The target was an adhesin from Actinomycetes, possibly a single domain of it.

Target sequence: MLTLTENAQTAVETLTTRAGLPEEGGLRIAEQDSGGFELALVAEPAPGDDVVAQGAARVYVDQRTSQSLTDQQLDVEPSGTGTAFTLTRQ

Starting nanobody, numbered sequentially along the chain: QVQLVESGGGLVQPGGSLRLSCAASGFTFSDYATTWVRQAPGKGPEWIADIYLGSTMNRDDSTKGRFTISRDNAKNTLYLQMTSLKPEDTALYYCTAQGARWRIGQGPIEYRGPGTQVTVSS

Computed backbone of the complex, before any changes:
């Protein structure tokens, strides 16, 4: 199961609040056909998404992607344009 | 070419009103979270309010109830209606737009306009 660091939890809460999303809003992670992962701000989970809830943060993962992330942790680190989400093996 | 251009600023007396506009071009405006931010001389940026997917959030307690954010997606324009203006509202006001999709390892794409000056003085 994907887990969130405290920093990632805060970042997700900040992004969803700044975007004006409803209470069910969150960050969705989906594996791309070309490889890698896309992040999206969404107002609600898609049908069949796995839900990672930590505080007010909601992270949604489609079922295919969930298998790829079983032992991963979502974290954040500085980037050139701000704060970037990263995945690390636990 | 991506542009955000603010207008509607100027000099106004205390208690007055102004309506700011932020005209957007070069991107799909409705796919972005949009915000108004102000920055007074010698201070850091202050986030006023934003709109995404038709929902609004007022972030700044000092302007709550006096400033109203709205958006017209057909015109690609973000608005800030300001009333009961006070000298402490004097600042450069600018809009931002943040993309709702990006890739892991990167930050979200953000655009920012040059701003319009609002001065509240007798």
């Amino acid at each position: 199961m994907l887990t969130l660091t405290e920093n990632a939890q805060t970042a997700v809460e900040t992004l969803t609040t700044r975007a004006g999303l409803p209470e069910e809003g969150g960050l969705r992670i989906a594996e791309q056909d070309s490889g890698g992962f896309e992040l999206a701000l969404v107002a609600e989970p898609a049908p069949g998404d796995d839900v990672v809830a930590q505080g007010a943060a909601r992270v949604y993962v489609d079922q295919r992607t969930s298998q790829s992330l079983t032992d991963q942790q979502l974290d954040v680190e500085p980037s050139g344009t701000g704060t970037a989400f990263t995945l690390t093996r636990q | 070419q991506v542009q955000l251009v603010e207008s509607g600023g100027g000099l106004v007396q205390p208690g007055g009103s102004l309506r700011l506009s932020c005209a957007a071009s070069g991107f799909t405006f409705s796919d972005y979270a949009t915000t108004w931010v102000r920055q007074a001389p010698g201070k850091g940026p202050e986030w006023i309010a934003d709109i995404y997917l038709g929902s609004t959030m007022n972030r700044d307690d000092s302007t709550k109830g006096r400033f109203t954010i709205s958006r017209d997606n057909a015109k690609n324009t973000l608005y800030l209606q300001m009333t009961s203006l006070k000298p402490e509202d004097t600042a450069l006001y600018y809009c931002t737009a943040q993309g709702a999709r990006w890739r892991i390892g990167q930050g979200p794409i953000e655009y920012r306009g040059p701003g319009t000056q609002v001065t509240v003085s007798s």

All structures and binding outcomes here were predicted computationally, not measured.

## Variant 1: Ile104→Leu

Introduced into the binder's CDR3, Ile104→Leu left predicted affinity about the same. Leucine kept the backbone hydrogen bond to target Phe37 and the packing against Phe37, Leu39, Phe85, Thr86 and Leu87. This largely hydrophobic patch apparently accepted either isomer, and the starting design remained the parent sequence.

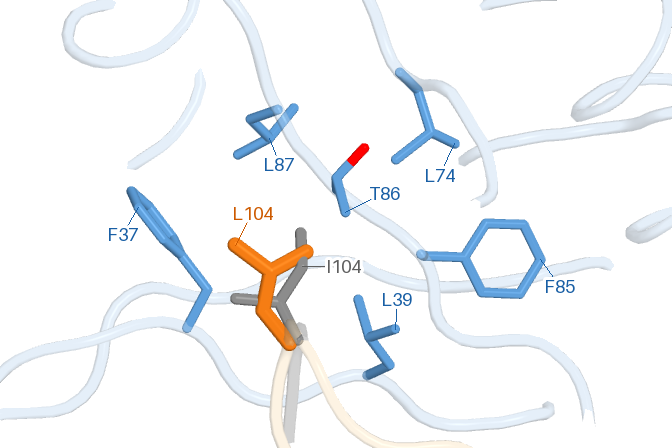
Ile104→Leu, with the old side chain gray, the new one orange, and target residues including Phe37, Leu39 and Phe85 blue. The close-ups each come from a single predicted structure, whose polar contacts are dashed; the text goes by what most predictions agree on, which may be fewer bonds.

## Variant 2: Trp102→Leu

The effect of Trp102→Leu in CDR3 was a reduction in predicted binding. Tryptophan had contacted target Leu15, Leu27, Leu39, Leu41 and Phe85, with a backbone hydrogen bond to Leu39. The variant could not be placed reliably and was dropped; leucine was probably too small to span that hydrophobic cluster.

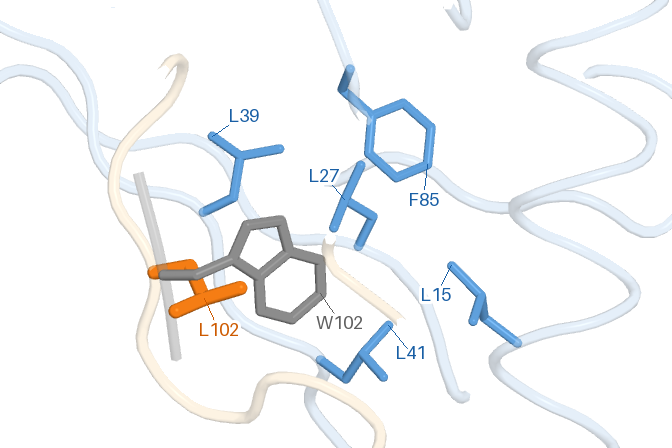
Trp102→Leu among target Leu15, Leu27, Leu39, Leu41 and Phe85.

## Variant 3: Ala100→Thr

Ala100→Thr in CDR3 was favorable for predicted binding and was carried forward. Threonine retained the backbone hydrogen bond to target Leu41 and added packing against it, which seemingly outweighed the loss of binder Tyr52's hydrogen bond to the same residue.

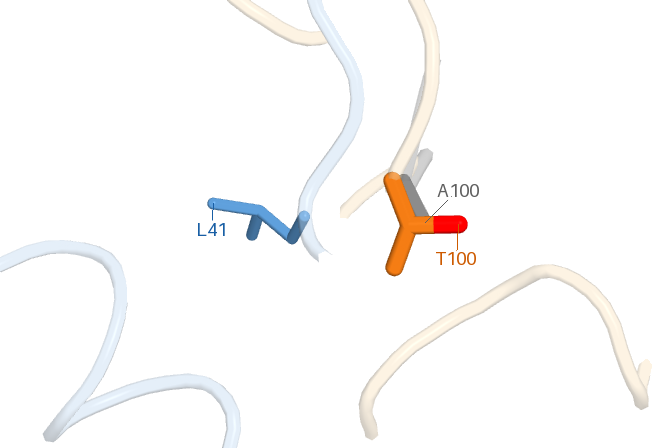
Ala100→Thr beside target Leu41.

## Variant 4: Leu53→Val

Leu53→Val in CDR2 amounted to a neutral change in the prediction and was not kept. Leucine had only grazed target Leu21 and Ala43, so there was probably little to lose. Valine made no persistent contact, while binder Met57 settled against target Gly20.

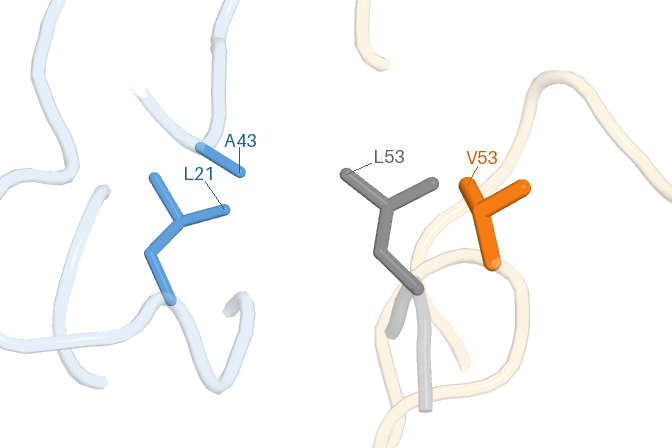
Leu53→Val near target Leu21 and Ala43.

## Variant 5: Arg59→Gly, Ile104→Phe, Gly105→Ala

Carrying Arg59→Gly in CDR2 with Ile104→Phe and Gly105→Ala in CDR3, the nanobody was predicted to bind more weakly than the parent sequence. Gly59 removed a positive charge near target Arg18, and Ala105 kept the backbone bond to target Phe85. Phe104 added target Ile29, Leu39 and Leu74 to its packing but lost the backbone bond to Phe37. That loss may have mattered, though no mutation was isolated. All were discarded.

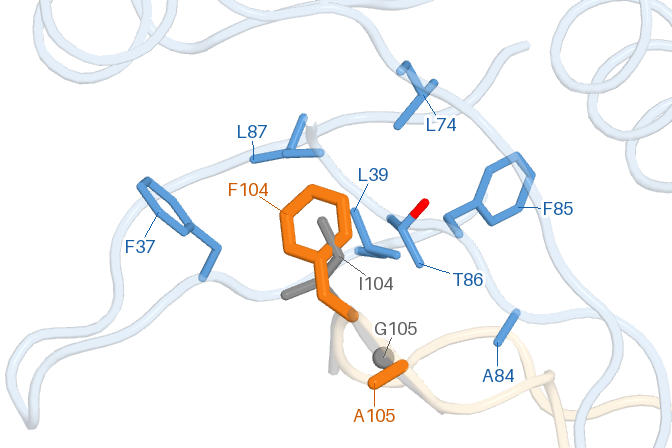
Ile104→Phe and Gly105→Ala near target Phe37, Leu74 and Phe85.

## Variant 6: Gln98→Leu

Introduced into CDR3, Gln98→Leu improved predicted affinity and was kept. Glutamine had merely brushed target Leu15 and Leu41, whereas leucine rested against Leu15 and Arg18 of the target helix, plausibly a better match for their aliphatic carbons. Binder Arg101 also gained a salt bridge to target Glu38, and binder Met57 and Ile104 added packing.

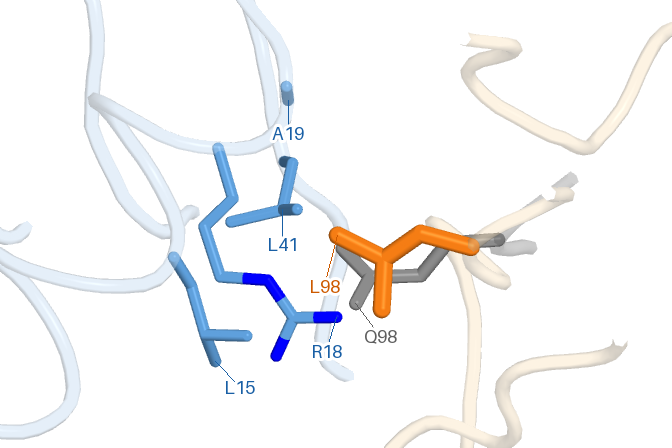
Gln98→Leu with target Leu15, Arg18, Ala19 and Leu41.

## Variant 7: Ala33→Leu, Met57→Ile, Gly107→Pro

The joint effect of Ala33→Leu, Met57→Ile and Gly107→Pro, one in each CDR, was an improvement in computed binding, and all entered the parent sequence. Leu33 and Ile57 both extended their packing to target Arg18. Pro107 exchanged a backbone bond to target Thr83 for contact with Ser79 and Gly82.

Target Arg18 also gained a salt bridge from binder Asp50 and a hydrogen bond from binder Thr35, although binder Arg59, Leu98 and Arg101 lost contacts. Enclosing that arginine may have helped, but the credit belonged to the set.

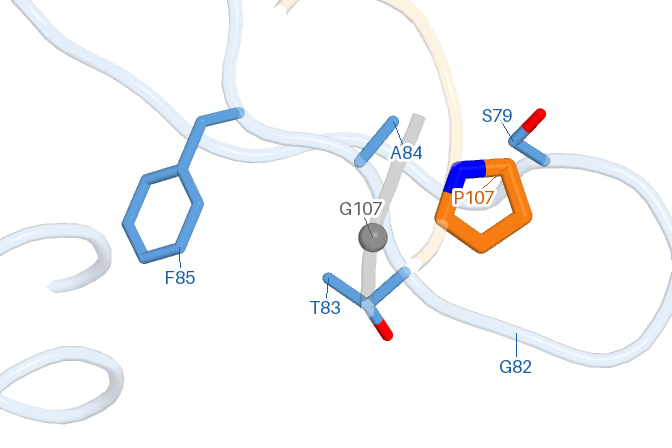
Gly107→Pro near target Ser79, Gly82 and Thr83.

## Variant 8: Arg101→Lys

Arg101→Lys in CDR3 was neutral for predicted binding. Both side chains only skimmed target Glu38, Leu39 and Ala40, so a swap preserving the charge presumably disturbed little. Arginine stayed.

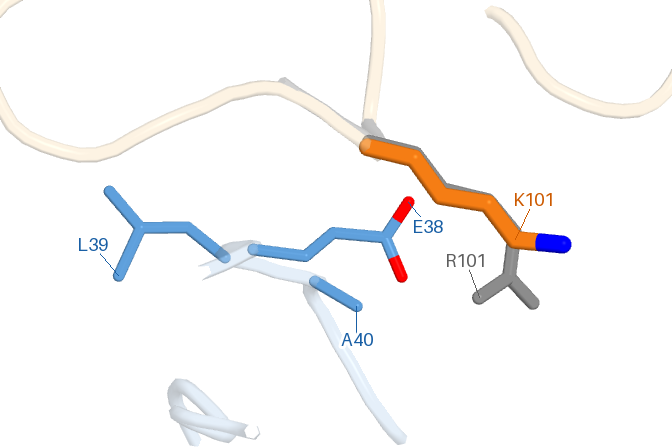
Arg101→Lys alongside target Glu38, Leu39 and Ala40.

## Variant 9: Tyr52→Leu

Tyr52→Leu in CDR2 was a large predicted setback and was rejected. Tyrosine had covered target Ala19 and Leu21; leucine reached only Ala19. Binder Thr35 and Asp50 also let go of target Arg18, which instead engaged binder Arg59 and Glu110. The ring may therefore have supported the neighboring polar network as well as its own packing.

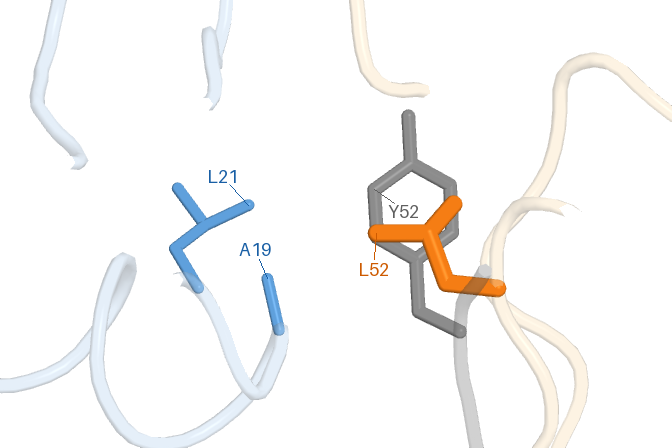
Tyr52→Leu beside target Ala19 and Leu21.

## Variant 10: Thr100→Ser

With Thr100→Ser, the nanobody was expected to be a weaker binder than the parent sequence, so threonine stayed. Serine preserved both the backbone bond and the packing with target Leu41, while binder Ile104 lost touch with target Thr86. The missing methyl group may have mattered, but the contacts gave no clear explanation.

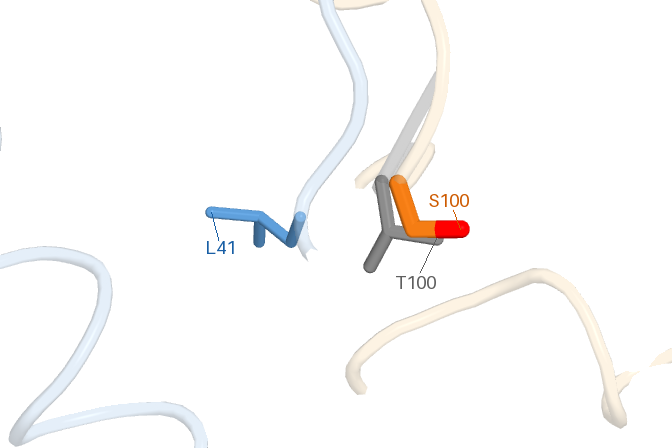
Thr100→Ser next to target Leu41.

## Variant 11: Arg59→Tyr, Ile104→Trp, Pro107→Leu

Introduced together, Arg59→Tyr, Ile104→Trp and Pro107→Leu severely compromised predicted affinity and were dropped. Tyr59 found no stable partner, Trp104 kept isoleucine's contacts and added target Leu74, and Leu107 shifted from target Ser79 toward Thr83 and Ala84. Elsewhere, binder Thr35 and Ser55 lost hydrogen bonds to target Arg18 and Gly20, respectively. The added bulk may have unsettled the fit, but no single mutation could be blamed.

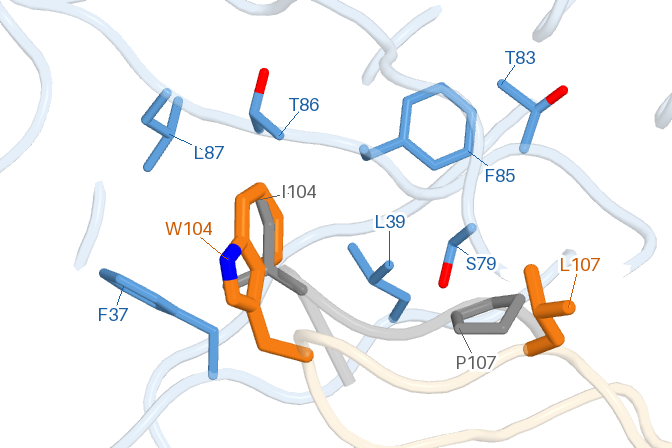
Ile104→Trp and Pro107→Leu with target Phe37, Ser79, Thr83 and Phe85.

## Variant 12: Thr100→Pro

Judged against the parent sequence, the effect of Thr100→Pro was a large reduction in modelled binding. Proline kept a backbone bond to target Leu41 but lost the packing, and binder Thr35 and Asp50 disengaged from target Arg18. Its rigid ring may have distorted CDR3, and it was not adopted.

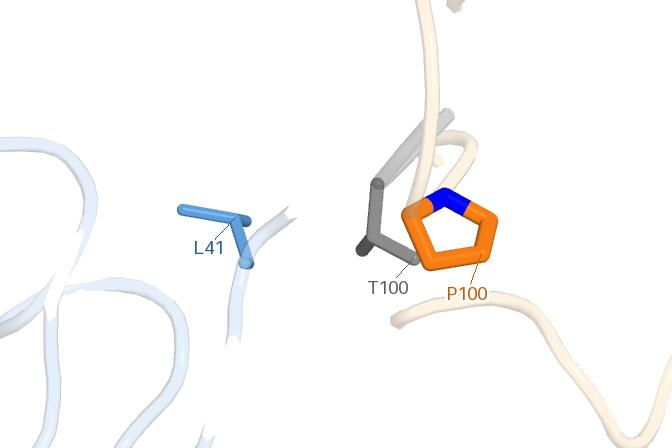
Thr100→Pro beside target Leu41.

## Variant 13: Arg103→Lys

Arg103→Lys in CDR3 was neutral for computed binding and was not retained. Arginine's hydrogen bond to the backbone of target Gly35 gave way to glancing contacts with target Gln32, Phe37 and Leu39, suggesting that the bond contributed little.

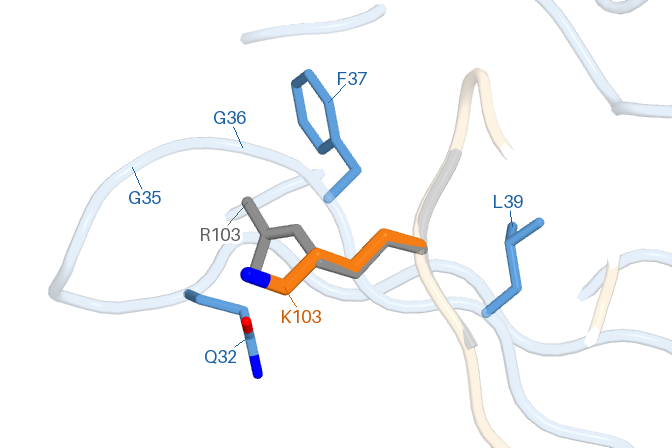
Arg103→Lys near target Gln32, Gly35 and Phe37.

## Variant 14: Gly105→Asn

Gly105→Asn came out as a predicted improvement and joined the parent sequence. Both residues made the same backbone hydrogen bond to target Phe85, so the contacts did not explain the gain. Replacing glycine might have made the loop less flexible.

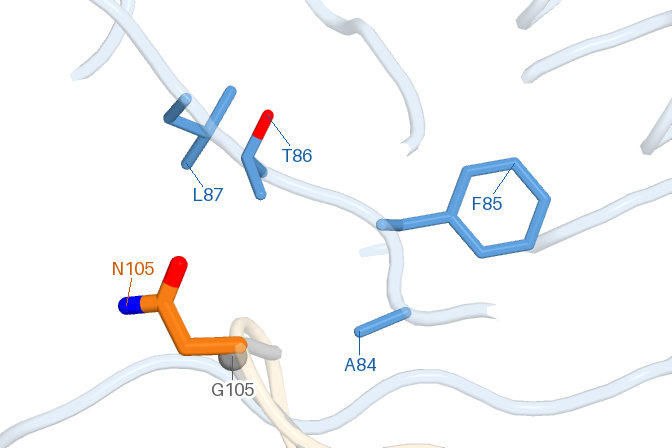
Gly105→Asn along target Ala84, Phe85, Thr86 and Leu87.

## Variant 15: Ser55→Arg

Carrying Ser55→Arg in CDR2, the nanobody was predicted to bind less well than the parent sequence. Arginine still lay against target Gly20 but lost serine's hydrogen bond to its backbone, which a short hydroxyl side chain probably reached more easily. Serine stayed.

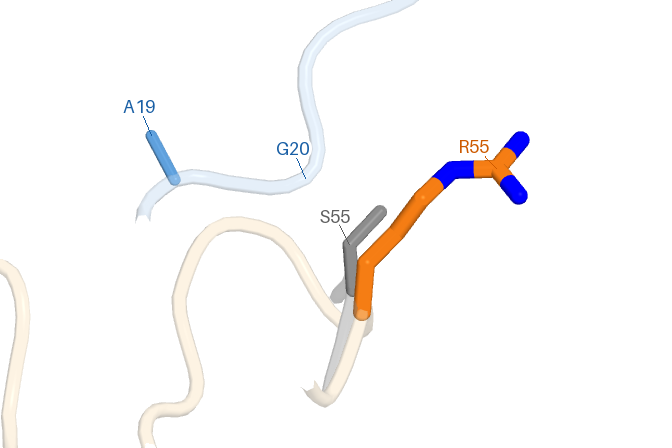
Ser55→Arg beside target Ala19 and Gly20.

## Variant 16: Thr56→Gly

Introduced into CDR2, Thr56→Gly improved modelled affinity and was kept. Neither residue made lasting contact with the target, but the neighbors changed partners. Binder Leu53 gained a backbone bond to target Ala19 and packing against Leu21, while binder Ser55 and Ile57 released target Gly20. Glycine's conformational freedom probably let the loop reseat.

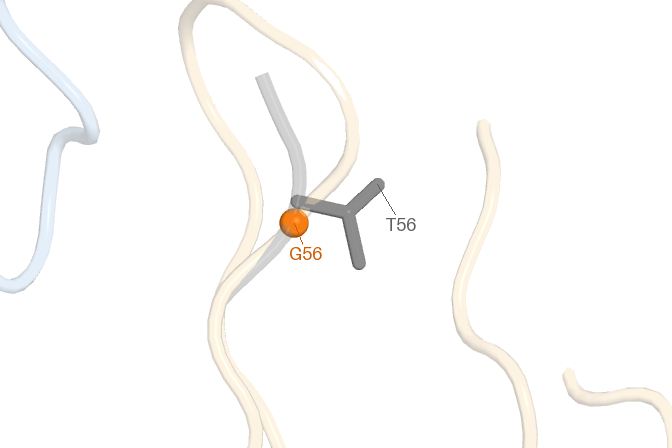
Thr56→Gly, with no target residue close enough to be drawn.

## Variant 17: Thr100→Val

The effect of Thr100→Val on predicted binding was neutral, and threonine remained. Valine, similar in shape but lacking the hydroxyl, kept the backbone bond and packing with target Leu41. Since alanine, serine and proline had fared worse than threonine, β-branching seemed to be the useful feature.

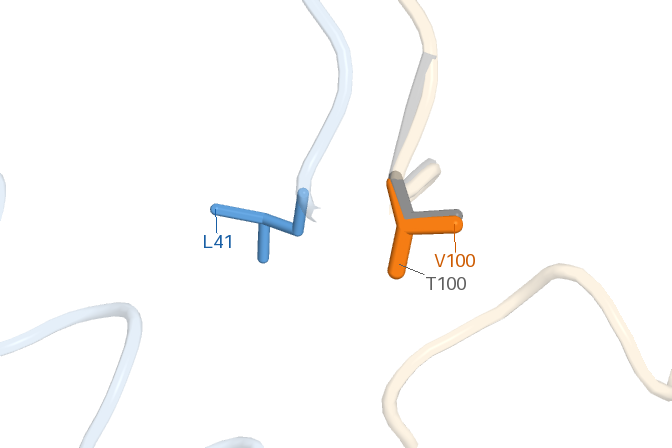
Thr100→Val next to target Leu41.

## Variant 18: Thr35→Asp

Thr35→Asp in CDR1 was unfavorable for predicted binding and was discarded. Threonine by now scarcely reached target Arg18. Aspartate formed a salt bridge with it, but binder Asp50 lost its own, Arg59 of the binder lost its packing there, and binder Leu53 lost its bond to target Ala19. The carboxylates may have competed for the arginine.

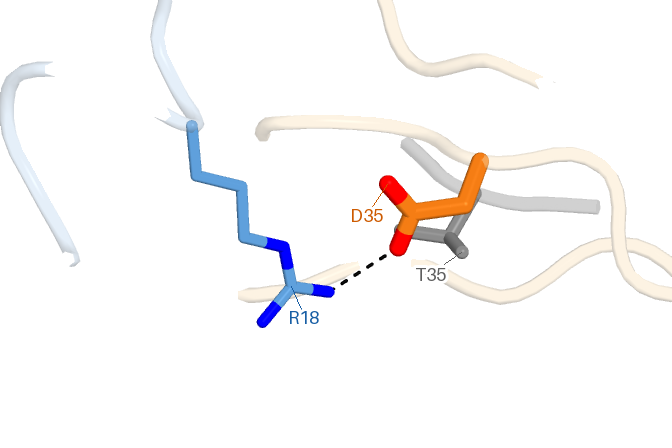
Thr35→Asp beside target Arg18.

## Variant 19: Leu33→Glu, Arg59→Ser, Gln106→Arg

Together, Leu33→Glu, Arg59→Ser and Gln106→Arg were a predicted setback and were not kept. Glu33 gained a salt bridge to target Arg18 but gave up packing against Ala19, and Ser59 lost contact with target Arg18. In CDR3, Arg106, like glutamine, only brushed target Thr83 and Ala84. Lost packing may have outweighed the new charge pair, though the mutations were not separated.

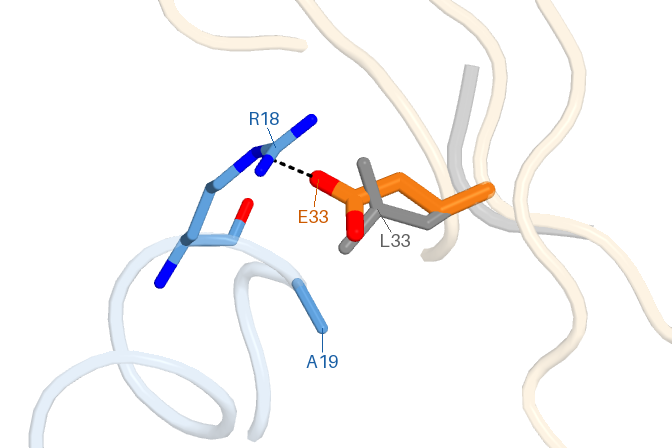
Leu33→Glu with target Arg18 and Ala19.

## The resulting design

The best design was variant 16, predicted to bind far better than the start. It carried Ala33→Leu, Thr56→Gly, Met57→Ile, Gln98→Leu, Ala100→Thr, Gly105→Asn and Gly107→Pro.

Final sequence: QVQLVESGGGLVQPGGSLRLSCAASGFTFSDYLTTWVRQAPGKGPEWIADIYLGSGINRDDSTKGRFTISRDNAKNTLYLQMTSLKPEDTALYYCTALGTRWRINQPPIEYRGPGTQVTVSS

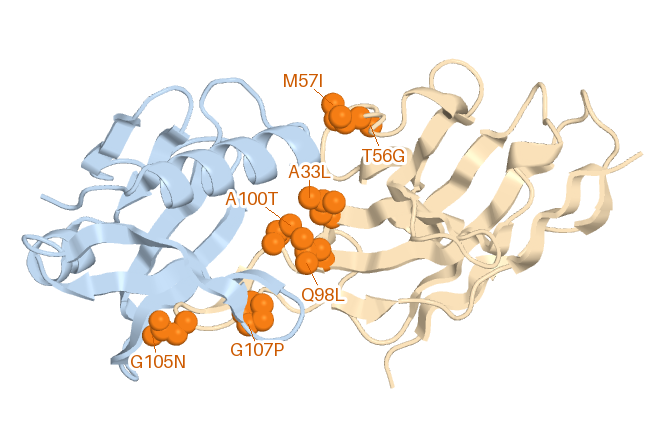
The final complex, with the target pale blue, the binder pale orange, and side chains that differ from the start as orange spheres.

## What the predictions favored

The predictions favored a CDR3 that paired its backbone with the target's strands, binder positions 100, 102, 104 and 105 bonding to target Leu41, Leu39, Phe37 and Phe85, respectively. The preferred side chains were a small β-branched residue at 100, tryptophan at 102, isoleucine or leucine at 104, and asparagine over glycine at 105. Leucine beat glutamine at 98, while 101 and 103 tolerated lysine.

At the target helix and the following loop, they favored tyrosine at binder position 52, serine over arginine at 55, and glycine at 56. The best designs had binder Leu33 against target Arg18 and binder Asp50 as its charge partner, although Leu33, Ile57 and Pro107 were gained only as a group.

The predictions argued against replacing binder Tyr52 or Trp102 with leucine, placing proline or serine at 100, and adding further acids around target Arg18. Aromatics at 104 were also suspect: they reached more of the target, but appeared only in combinations predicted to bind more weakly.